# Antibody contacts on a Cellvibrionaceae pseudouridine synthase

The target is a pseudouridine synthase from Cellvibrionaceae, possibly a single domain of it: MTAVLSILSAIETELKSTQLWSEQRPSDEALASSQPFCIDTLTLPQWIQFVLLERLKHMIKLDTPLPAQCGVAPMAEEYFKPTNDGQRLIALLNELDQVLSRQTTR

The starting antibody Fv, numbered sequentially along each chain, is: VH: EVQLVQSGAEVKKPGESLRISCKGSGYIFTYSSITWVRQMPGKGLEWMGRINLYYSVTNYSPSFQGHVTISADKSISTAYLQWSSLKASDTAMYYCARTDFFGNGNLDYWGQGTLVTVSS VL: DIQMTQSPSSLSASVGDRVTITCRASQSISGYLNWYQQKPGKAPKLLIYAASRLQSGVPSRFSGSGSGTDFTLTISSLQPEDFATYYCQQGYNLASLTFGQGTKVEIK

The predicted pose of the binder on its target:
Amino acid sequence: MTAVLSILSAIETELKSTQLWSEQRPSDEALASSQPFCIDTLTLPQWIQFVLLERLKHMIKLDTPLPAQCGVAPMAEEYFKPTNDGQRLIALLNELDQVLSRQTTR
Amino acid sequence: EVQLVQSGAEVKKPGESLRISCKGSGYIFTYSSITWVRQMPGKGLEWMGRINLYYSVTNYSPSFQGHVTISADKSISTAYLQWSSLKASDTAMYYCARTDFFGNGNLDYWGQGTLVTVSS
Amino acid sequence: DIQMTQSPSSLSASVGDRVTITCRASQSISGYLNWYQQKPGKAPKLLIYAASRLQSGVPSRFSGSGSGTDFTLTISSLQPEDFATYYCQQGYNLASLTFGQGTKVEIK
């Protein structure tokens, strides 16, 4: 299992353990939002689940080059600020960016 | 490597039609939006429109609405910019660029540009 | 439609100078501001995304700051290869991206 796959698995586990994992997929219209992170139609945990995790896993399965960074952690910091939680998810998203940045020589 | 390769330079007359292309490789083409950008000689960058390839949603700048058509053929990882009737003022460099799926709205890879010259 | 205004439109500077370029959005775009470098005859190149994040392969002398409506690109010590035109671009509305008018950085 690659370092990226391990982090994605940890993110999924964290979403499930904190009750942020959704059982129902958003509509295609919601996922086609023209706002960054689909902020007008999805919660950030939904965007992570149905866009970030799905697409990165698919790219790994196809052995497609991964992006050098995703930049999701700052958005997660802002999202969780009112409740002052989500610290572990934010840490995992930062770790994802670090590992992705090391993928440039493949 | 991620690459966007555009079709070659074009010399046309007013009233003629034209379709230029942008072929993406080295990534999953439908995971990005393709954006078209015009740069008139000596001028800045102008956003023309985009196509979200995953959900097949197209948006145009009001300045280009009705003048150009943005489309794609997903089976060959190619996006198109098309005029049905060129004007002399369409003389410019045209870039395609992709927006990655991470929600930042950044254009992280660009094609080499296609010079379109429209003159009588 | 979100208008992006850069200042200055051009500047002259020497190698080693600190260069600062500003960009103002007509409404809040949170942190969804990107910076590009374009050299003559070349396609633009992404430098900074999400206001302050350095694109892979971009030298650390480039930095970005700001949030809301006011943003800054800084080159801490200008190098010969940095003479170019710089553009800001909002990524807040993915259906209607807009660029600043550009800032040309010329050798003094």
């Amino acid at each position: 299992m690659t370092a990226v796959l391990s982090i994605l698995s940890a993110i999924e586990t964290e979403l499930k353990s904190t009750q942020l994992w959704s059982e129902q997929r958003p509509s295609d219209e919601a996922l086609a939002s023209s706002q960054p992170f689909c902020i007008d139609t999805l919660t950030l945990p939904q965007w992570i689940q149905f866009v970030l995790l799905e697409r990165l896993k698919h790219m790994i399965k196809l052995d497609t080059p991964l992006p050098a960074q995703c930049g999701v952690a700052p958005m997660a910091e802002e999202y969780f600020k009112p409740t002052n939680d989500g610290q572990r998810l934010i840490a995992l998203l930062n770790e994802l960016d670090q590992v992705l940045s090391r993928q440039t020589t493949r | 490597e991620v690459q966007l390769v555009q079709s070659g330079a074009e010399v046309k007359k007013p009233g003629e039609s034209l379709r230029i292309s942008c072929k993406g490789s080295g990534y999953i083409f439908t995971y990005s939006s393709i954006t078209w950008v015009r740069q008139m000689p000596g001028k800045g960058l102008e956003w023309m429109g985009r196509i979200n390839l995953y959900y097949s949603v197209t948006n145009y700048s009001p300045s280009f609405q009705g003048h150009v058509t943005i489309s794609a053929d997903k089976s060959i990882s190619t996006a198109y910019l098309q005029w049905s009737s060129l004007k002399a003022s369409d003389t410019a460099m045209y870039y395609c660029a992709r927006t990655d799926f991470f929600g930042n709205g950044n254009l992280d890879y660009w094609g080499q540009g296609t010079l379109v010259t429209v003159s009588s | 439609d979100i208008q992006m205004t850069q200042s200055p439109s051009s500047l002259s500077a020497s190698v080693g100078d600190r260069v600062t370029i500003t960009c103002r959005a007509s409404q809040s775009i949170s942190g969804y501001l990107n910076w590009y470098q374009q050299k003559p005859g070349k396609a633009p190149k992404l430098l900074i995304y999400a206001a302050s994040r350095l694109q892979s392969g971009v030298p650390s002398r480039f930095s970005g700051s700001g949030s809301g409506t006011d943003f800054t690109l800084t080159i801490s010590s200008l190098q010969p290869e940095d003479f170019a035109t710089y553009y800001c671009q909002q990524g807040y509305n993915l259906a209607s991206l807009t660029f600043g008018q550009g800032t040309k950085v010329e050798i003094k």

All structures and binding effects described here come from computation, and none has been measured.

## CDR-H1, CDR-H2 and CDR-L1

Step 1 makes heavy-chain I28L and Y55L, and the result is a large predicted loss against the reference, the best design so far. I28 in CDR-H1 rests against target M59 and T64, while Y55 in CDR-H2 covers target L31 and A32. The variant cannot be placed reliably on the target, so its contacts are unknown. Both mutations keep a hydrophobic side chain, which suggests that shape matters too, though either could be responsible.

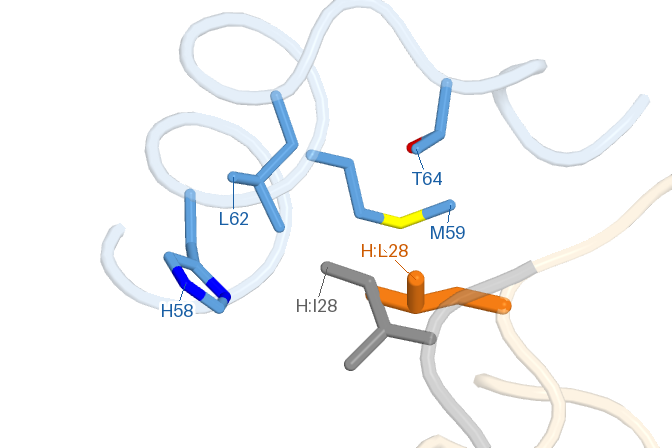
Heavy-chain I28L near target H58, M59, L62 and T64, with the old side chain gray, the new one orange and the target's residues blue. The close-ups each come from a single predicted structure, whose polar contacts are dashed; a bond that most other predictions lack is treated as absent in the text.

Step 2 combines heavy-chain Y31E and Y55W with light-chain Y32M, a set predicted to be tolerated, with binding about unchanged. Heavy-chain Y31 lies against target R55 and M59 and hydrogen-bonds to H58; glutamate trades these contacts for a salt bridge to R55. The larger heavy-chain W55 keeps target L31 and A32 and reaches D28. Light-chain M32 touches target P36, F37 and M75, as tyrosine does. Gains and losses may cancel, and the starting design remains the reference.

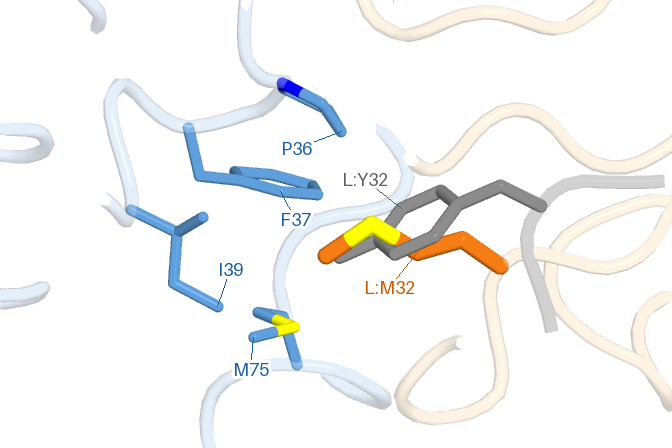
Light-chain Y32M beside target P36, F37, I39 and M75.

In step 3, light-chain Y32F and N93D make computed binding go up. F32 in CDR-L1 retains the contacts with target P36, F37 and M75, a nonpolar patch that may suit a ring without a hydroxyl. Position 93 in CDR-L3 only grazes target S34 and Q35 with either side chain. The contacts do not show which mutation helps, and both enter the reference.

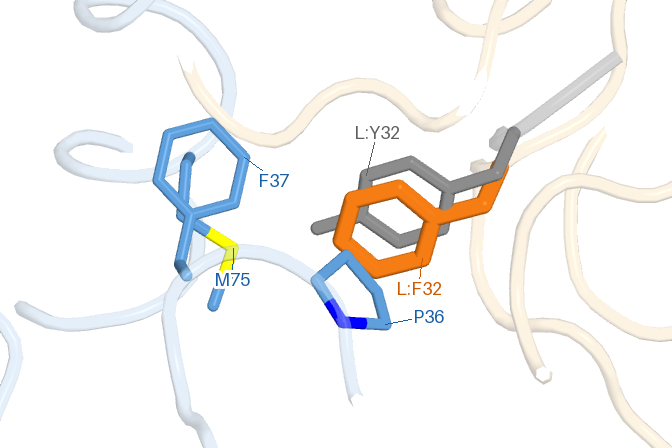
Light-chain Y32F beside target P36, F37 and M75.

Step 4, heavy-chain Y31L with Y55G, is predicted to be severely damaging. Leucine cannot reproduce the hydrogen bond from Y31 to target H58, and glycine has no side chain to cover target L31 and A32. No dependable binding arrangement emerges, plausibly because two aromatic supports disappear together.

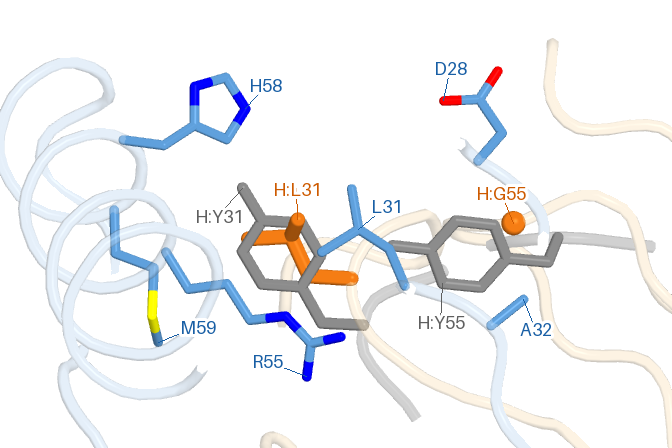
Heavy-chain Y31L and Y55G with target D28, L31, A32, R55, H58 and M59.

With heavy-chain Y55N and F102M plus light-chain G91M, step 5 gives a predicted loss. Heavy-chain N55 hydrogen-bonds to the backbone of target A32 but lets go of L31. In CDR-H3, M102 keeps target L52, L56, P67 and C70, gives up W47, reaches L100 and forms a backbone hydrogen bond with G71. Light-chain position 91 still only brushes target P36. The new polar contacts may not repay the lost aromatic packing, and the reference stands.

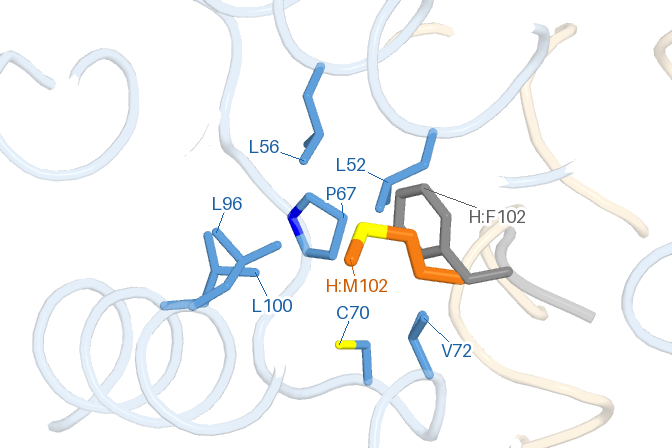
Heavy-chain F102M among target L52, L56, P67, C70, V72, L96 and L100.

## CDR-H2 and CDR-H3

Step 6 tests heavy-chain N52Y alone, and it is predicted to be advantageous. The asparagine in CDR-H2 has no lasting contact with the target, whereas the longer tyrosine hydrogen-bonds to target R55. The gain belongs to this mutation, probably because it extends the antibody's reach, and Y52 joins the reference.

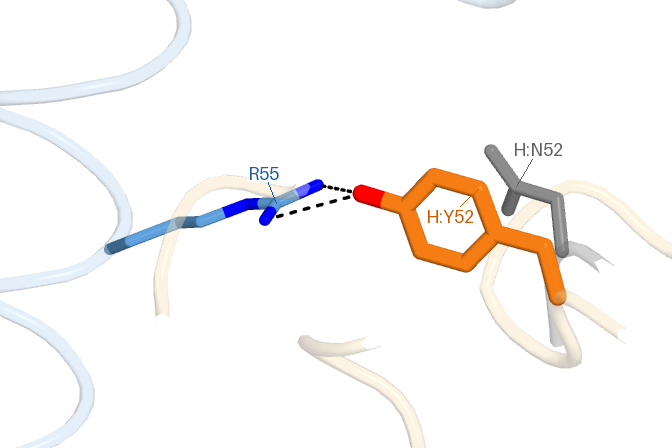
Heavy-chain N52Y beside target R55.

Heavy-chain F102L and N104R, together with light-chain L97I, bring a predicted gain in step 7. Heavy-chain L102 keeps target W47, P67 and C70 but releases L52, R55 and L56. N104 touches target P36 and F37 and hydrogen-bonds to the F37 backbone; R104 instead lies along F37 and M75 and bonds to the G71 backbone. Arginine's long stem and polar tip seem suited to this mixed surface. Light-chain position 97 stays clear of the target.

Elsewhere, heavy-chain Y52 exchanges its bond to target R55 for contact with A32, heavy-chain Y55 reaches target D28, and heavy-chain F101 meets target V51. The benefit may lie in this broader resettling. All three mutations are carried into the reference.

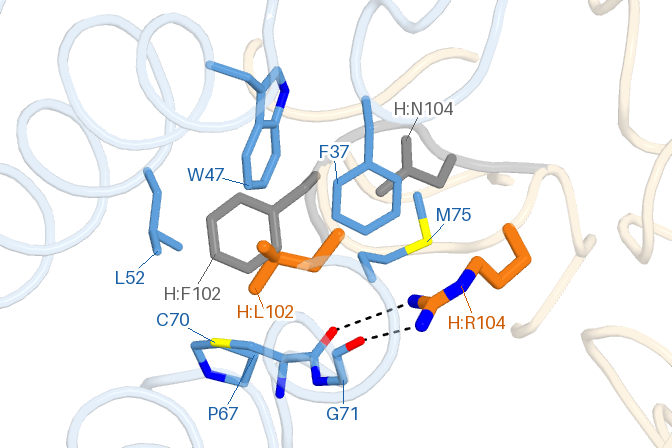
Heavy-chain F102L and N104R with target F37, W47, L52, P67, C70, G71 and M75.

Step 8 introduces heavy-chain Y55P and G103A with light-chain D93E, and computed binding goes down sharply. Heavy-chain P55 retains target A32 but loses D28 and L31. Heavy-chain A103 only skims the target, as glycine does, and light-chain E93 loses a faint contact with target S34. The antibody settles in a different position. Proline removes the aromatic ring and restricts the backbone, making it a plausible cause, although the other mutations may contribute.

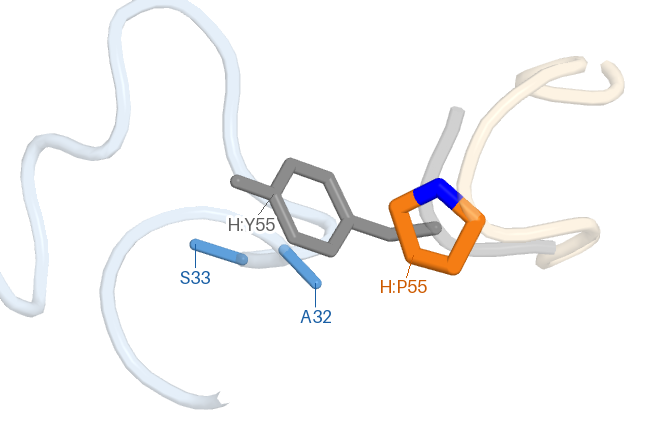
Heavy-chain Y55P near target A32 and S33, with the old binder laid onto the new pose.

## The light-chain side and the rim

Step 9 pairs heavy-chain Y109E with light-chain F32V, for a large predicted loss. Position 109, previously away from the target, forms a salt bridge with the target's terminal R106. The short light-chain V32, however, loses the contacts F32 now makes with target P36 and I39, and heavy-chain R104 loses its bond to target G71. A peripheral salt bridge is probably poor compensation.

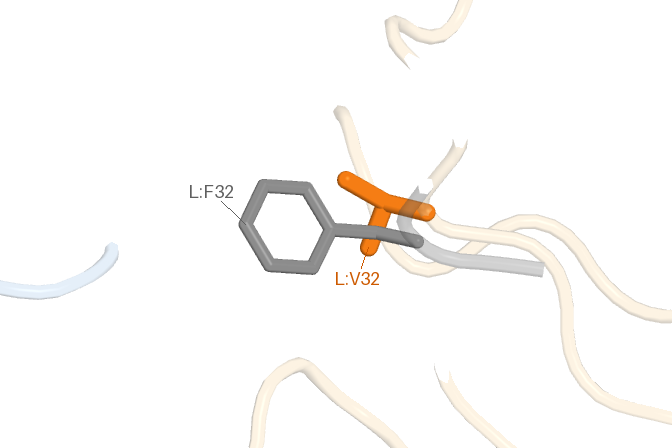
Light-chain F32V, with the old binder laid onto the new pose and no target residue close enough to be drawn.

Heavy-chain G26T and light-chain Y49A, in step 10, are predicted to be strongly damaging. G26 just brushes target P65 and the framework residue Y49 just brushes target Q69; neither replacement holds a contact. Heavy-chain I28, Y52 and Y55 also lose target M59, A32 and D28, respectively. The mutated residues' own faint contacts do not explain so large an effect, so they may help shape or support the loops.

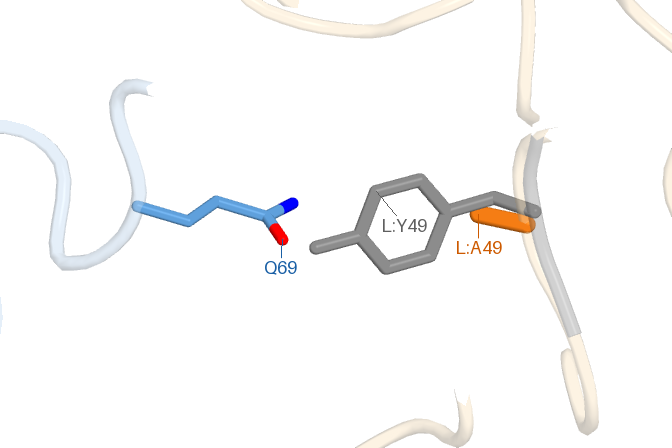
Light-chain Y49A beside target Q69.

## CDR-H3 and its neighbours

Step 11 restores three starting residues through heavy-chain L102F and R104N and light-chain F32Y, and computed binding goes down steeply. Heavy-chain F102 adds contacts with target L52, L56 and V72, but N104 keeps only target F37, losing M75 and the G71 bond. Light-chain Y32 exchanges target I39 for F37 and M75. Heavy-chain Y52 regains its bond to target R55 while losing A32. Wider contact at individual positions evidently need not improve the predicted fit.

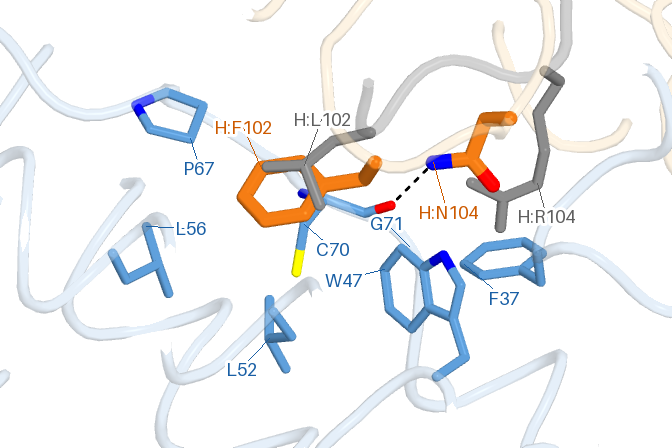
Heavy-chain L102F and R104N with target F37, W47, L52, L56, P67, C70 and G71.

Step 12 repeats heavy-chain L102F and R104N, this time with light-chain Q55E, and gives a plain predicted loss. F102 again spreads onto target L52 and L56, and N104 bonds to the target's F37 backbone instead of G71. Light-chain E55 gains only a glancing contact with target Q69. Together, steps 11 and 12 support L102 and R104 as a pair, without separating them. The milder loss here fits a preference for light-chain F32, though Q55E confounds the comparison.

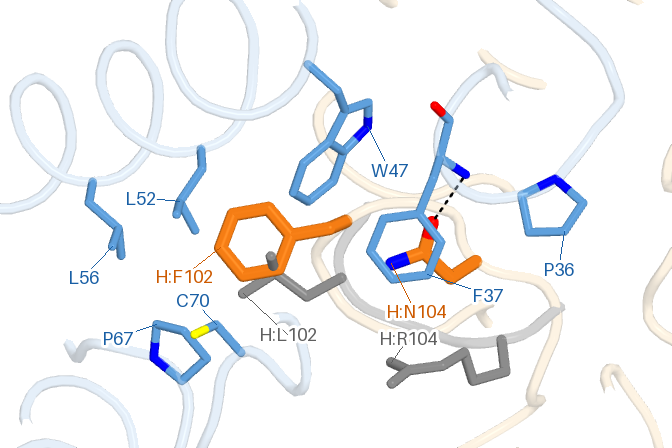
Heavy-chain L102F and R104N with target P36, F37, W47, L52, L56, P67 and C70.

Heavy-chain Y55F is the only mutation in step 13, and it causes a large predicted loss. The ring still covers target L31 and A32 but no longer reaches D28, and light-chain Y92 loses target Q35. The hydroxyl therefore matters, although the reference shows no hydrogen bond from it. Its reach or polarity may suit the edge near target D28, which tryptophan also touches in step 2.

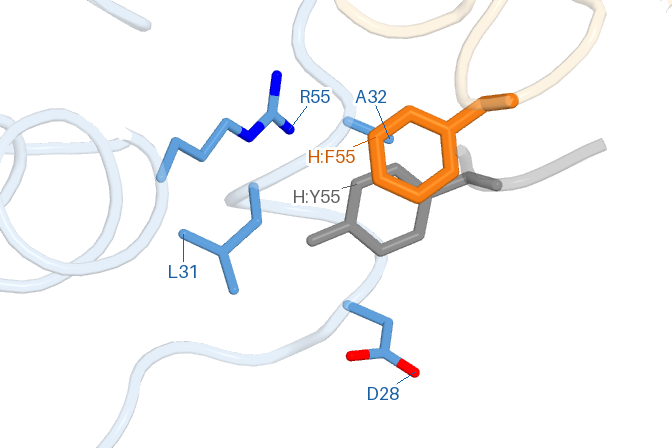
Heavy-chain Y55F with target D28, L31, A32 and R55.

In step 14, computed binding goes down heavily with heavy-chain G105F alone. Glycine only grazes target P36, while phenylalanine sits against both Q35 and P36. However, heavy-chain L102 loses target W47, and heavy-chain R104 loses target F37 and its G71 bond. The added bulk seems to displace the more useful parts of CDR-H3.

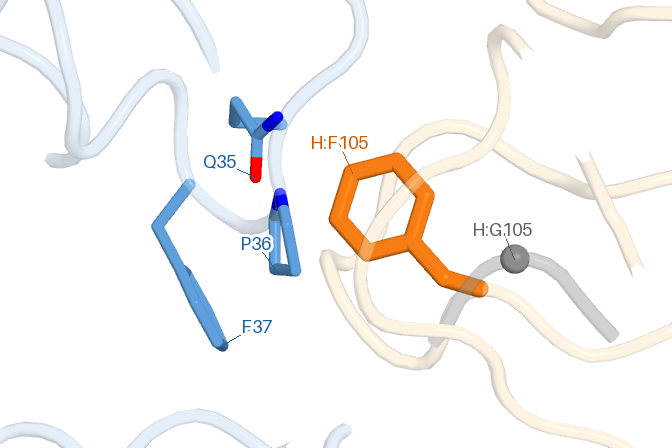
Heavy-chain G105F beside target Q35, P36 and F37.

Step 15, heavy-chain R50H with G103D, is predicted to be very damaging. H50 drops the arginine's faint contact with target S34. G103 skims target P36 and F37, whereas D103 hydrogen-bonds to the G71 backbone. The antibody moves on the target, and heavy-chain Y52, Y55 and F101 lose target A32, D28 and V51, respectively. Both variants that replace G103 reposition the antibody, hinting that glycine is needed, though neither isolates it.

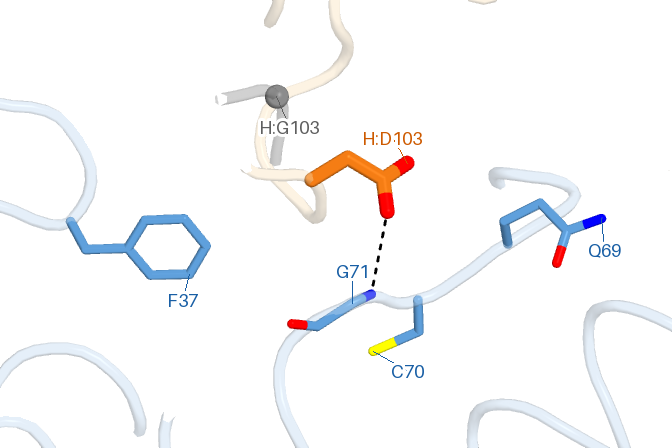
Heavy-chain G103D with target F37, Q69, C70 and G71.

A large predicted loss follows heavy-chain L102P in step 16. Proline keeps target W47 and C70 but loses P67, and neighbouring heavy-chain F101 leaves target V51 while picking up L56 and P67. Proline is nonpolar, so the likely problem is its short reach or the constraint it puts on the loop.

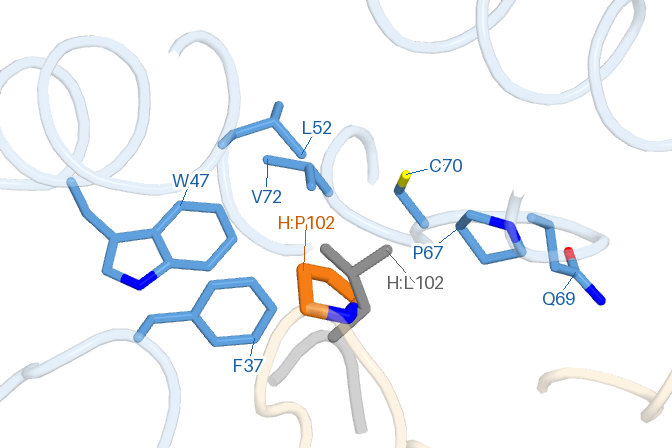
Heavy-chain L102P among target F37, W47, L52, P67, Q69, C70 and V72.

## CDR-H1 and the CDR-L2 region

Step 17 combines heavy-chain Y31L with light-chain Y49R, and computed binding goes far down. The mutations remove the ring that engages target R55, H58 and M59 and put a positive charge where the framework lightly touches target Q69. The complex is too uncertain to give new contacts, and either mutation could be the cause.

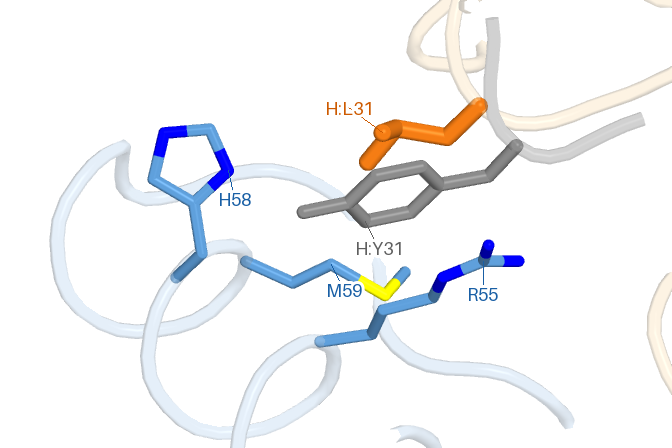
Heavy-chain Y31L near target R55, H58 and M59, with the variant laid onto the earlier design's pose.

Step 18 pairs heavy-chain Y31L with light-chain R53S, also for a large predicted loss. L31 only brushes target R55 and H58, losing M59 and the hydrogen bond, while light-chain S53 gives up weak contacts with target G71 and P74. Every variant carrying Y31L fares much worse, though it is never tested alone. Since the variant with glutamate is tolerated, position 31 may need a side chain capable of polar bonding.

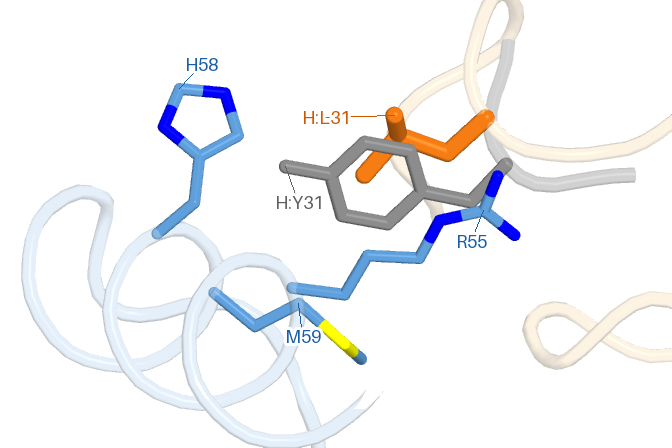
Heavy-chain Y31L with target R55, H58 and M59.

## The whole interface

The best design is the reference from step 7, carrying heavy-chain N52Y, F102L and N104R and light-chain Y32F, N93D and L97I. It shows a large predicted gain over the start, and its interface is modelled with confidence.

Its sequence is: VH: EVQLVQSGAEVKKPGESLRISCKGSGYIFTYSSITWVRQMPGKGLEWMGRIYLYYSVTNYSPSFQGHVTISADKSISTAYLQWSSLKASDTAMYYCARTDFLGRGNLDYWGQGTLVTVSS VL: DIQMTQSPSSLSASVGDRVTITCRASQSISGFLNWYQQKPGKAPKLLIYAASRLQSGVPSRFSGSGSGTDFTLTISSLQPEDFATYYCQQGYDLASITFGQGTKVEIK

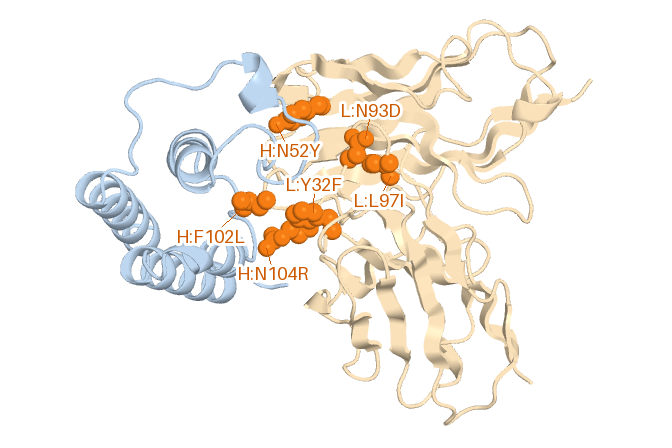
The whole final complex, with the target pale blue, the binder pale orange and the side chains that differ from the start as orange spheres.

Along the target's helices, the predictions favor aromatic side chains, often with a polar tip. Heavy-chain Y31 engages target R55, H58 and M59, supported by heavy-chain I28, Y54 and F101. Heavy-chain Y52 and Y55 cover target D28, L31 and A32 between them, and even phenylalanine is a poor substitute at position 55.

In CDR-H3, they favor leucine at 102 against target W47, P67 and C70, paired with arginine at 104 to span target F37 and M75 and bond to the G71 backbone. On the light chain, they favor a sizeable hydrophobic residue at 32, with F32 meeting target P36 and I39. Light-chain Y92 and L94 hold the same target loop, L94 through a backbone hydrogen bond to S34.

The predictions argue against proline at heavy-chain 102 and bulk at heavy-chain 105. Less directly, they discourage leucine at heavy-chain 31, small residues at heavy-chain 55 or light-chain 32, and replacing heavy-chain G103 or light-chain Y49. Above all, they favor preserving the fit across the loops over adding a hydrogen bond or salt bridge that comes at its expense.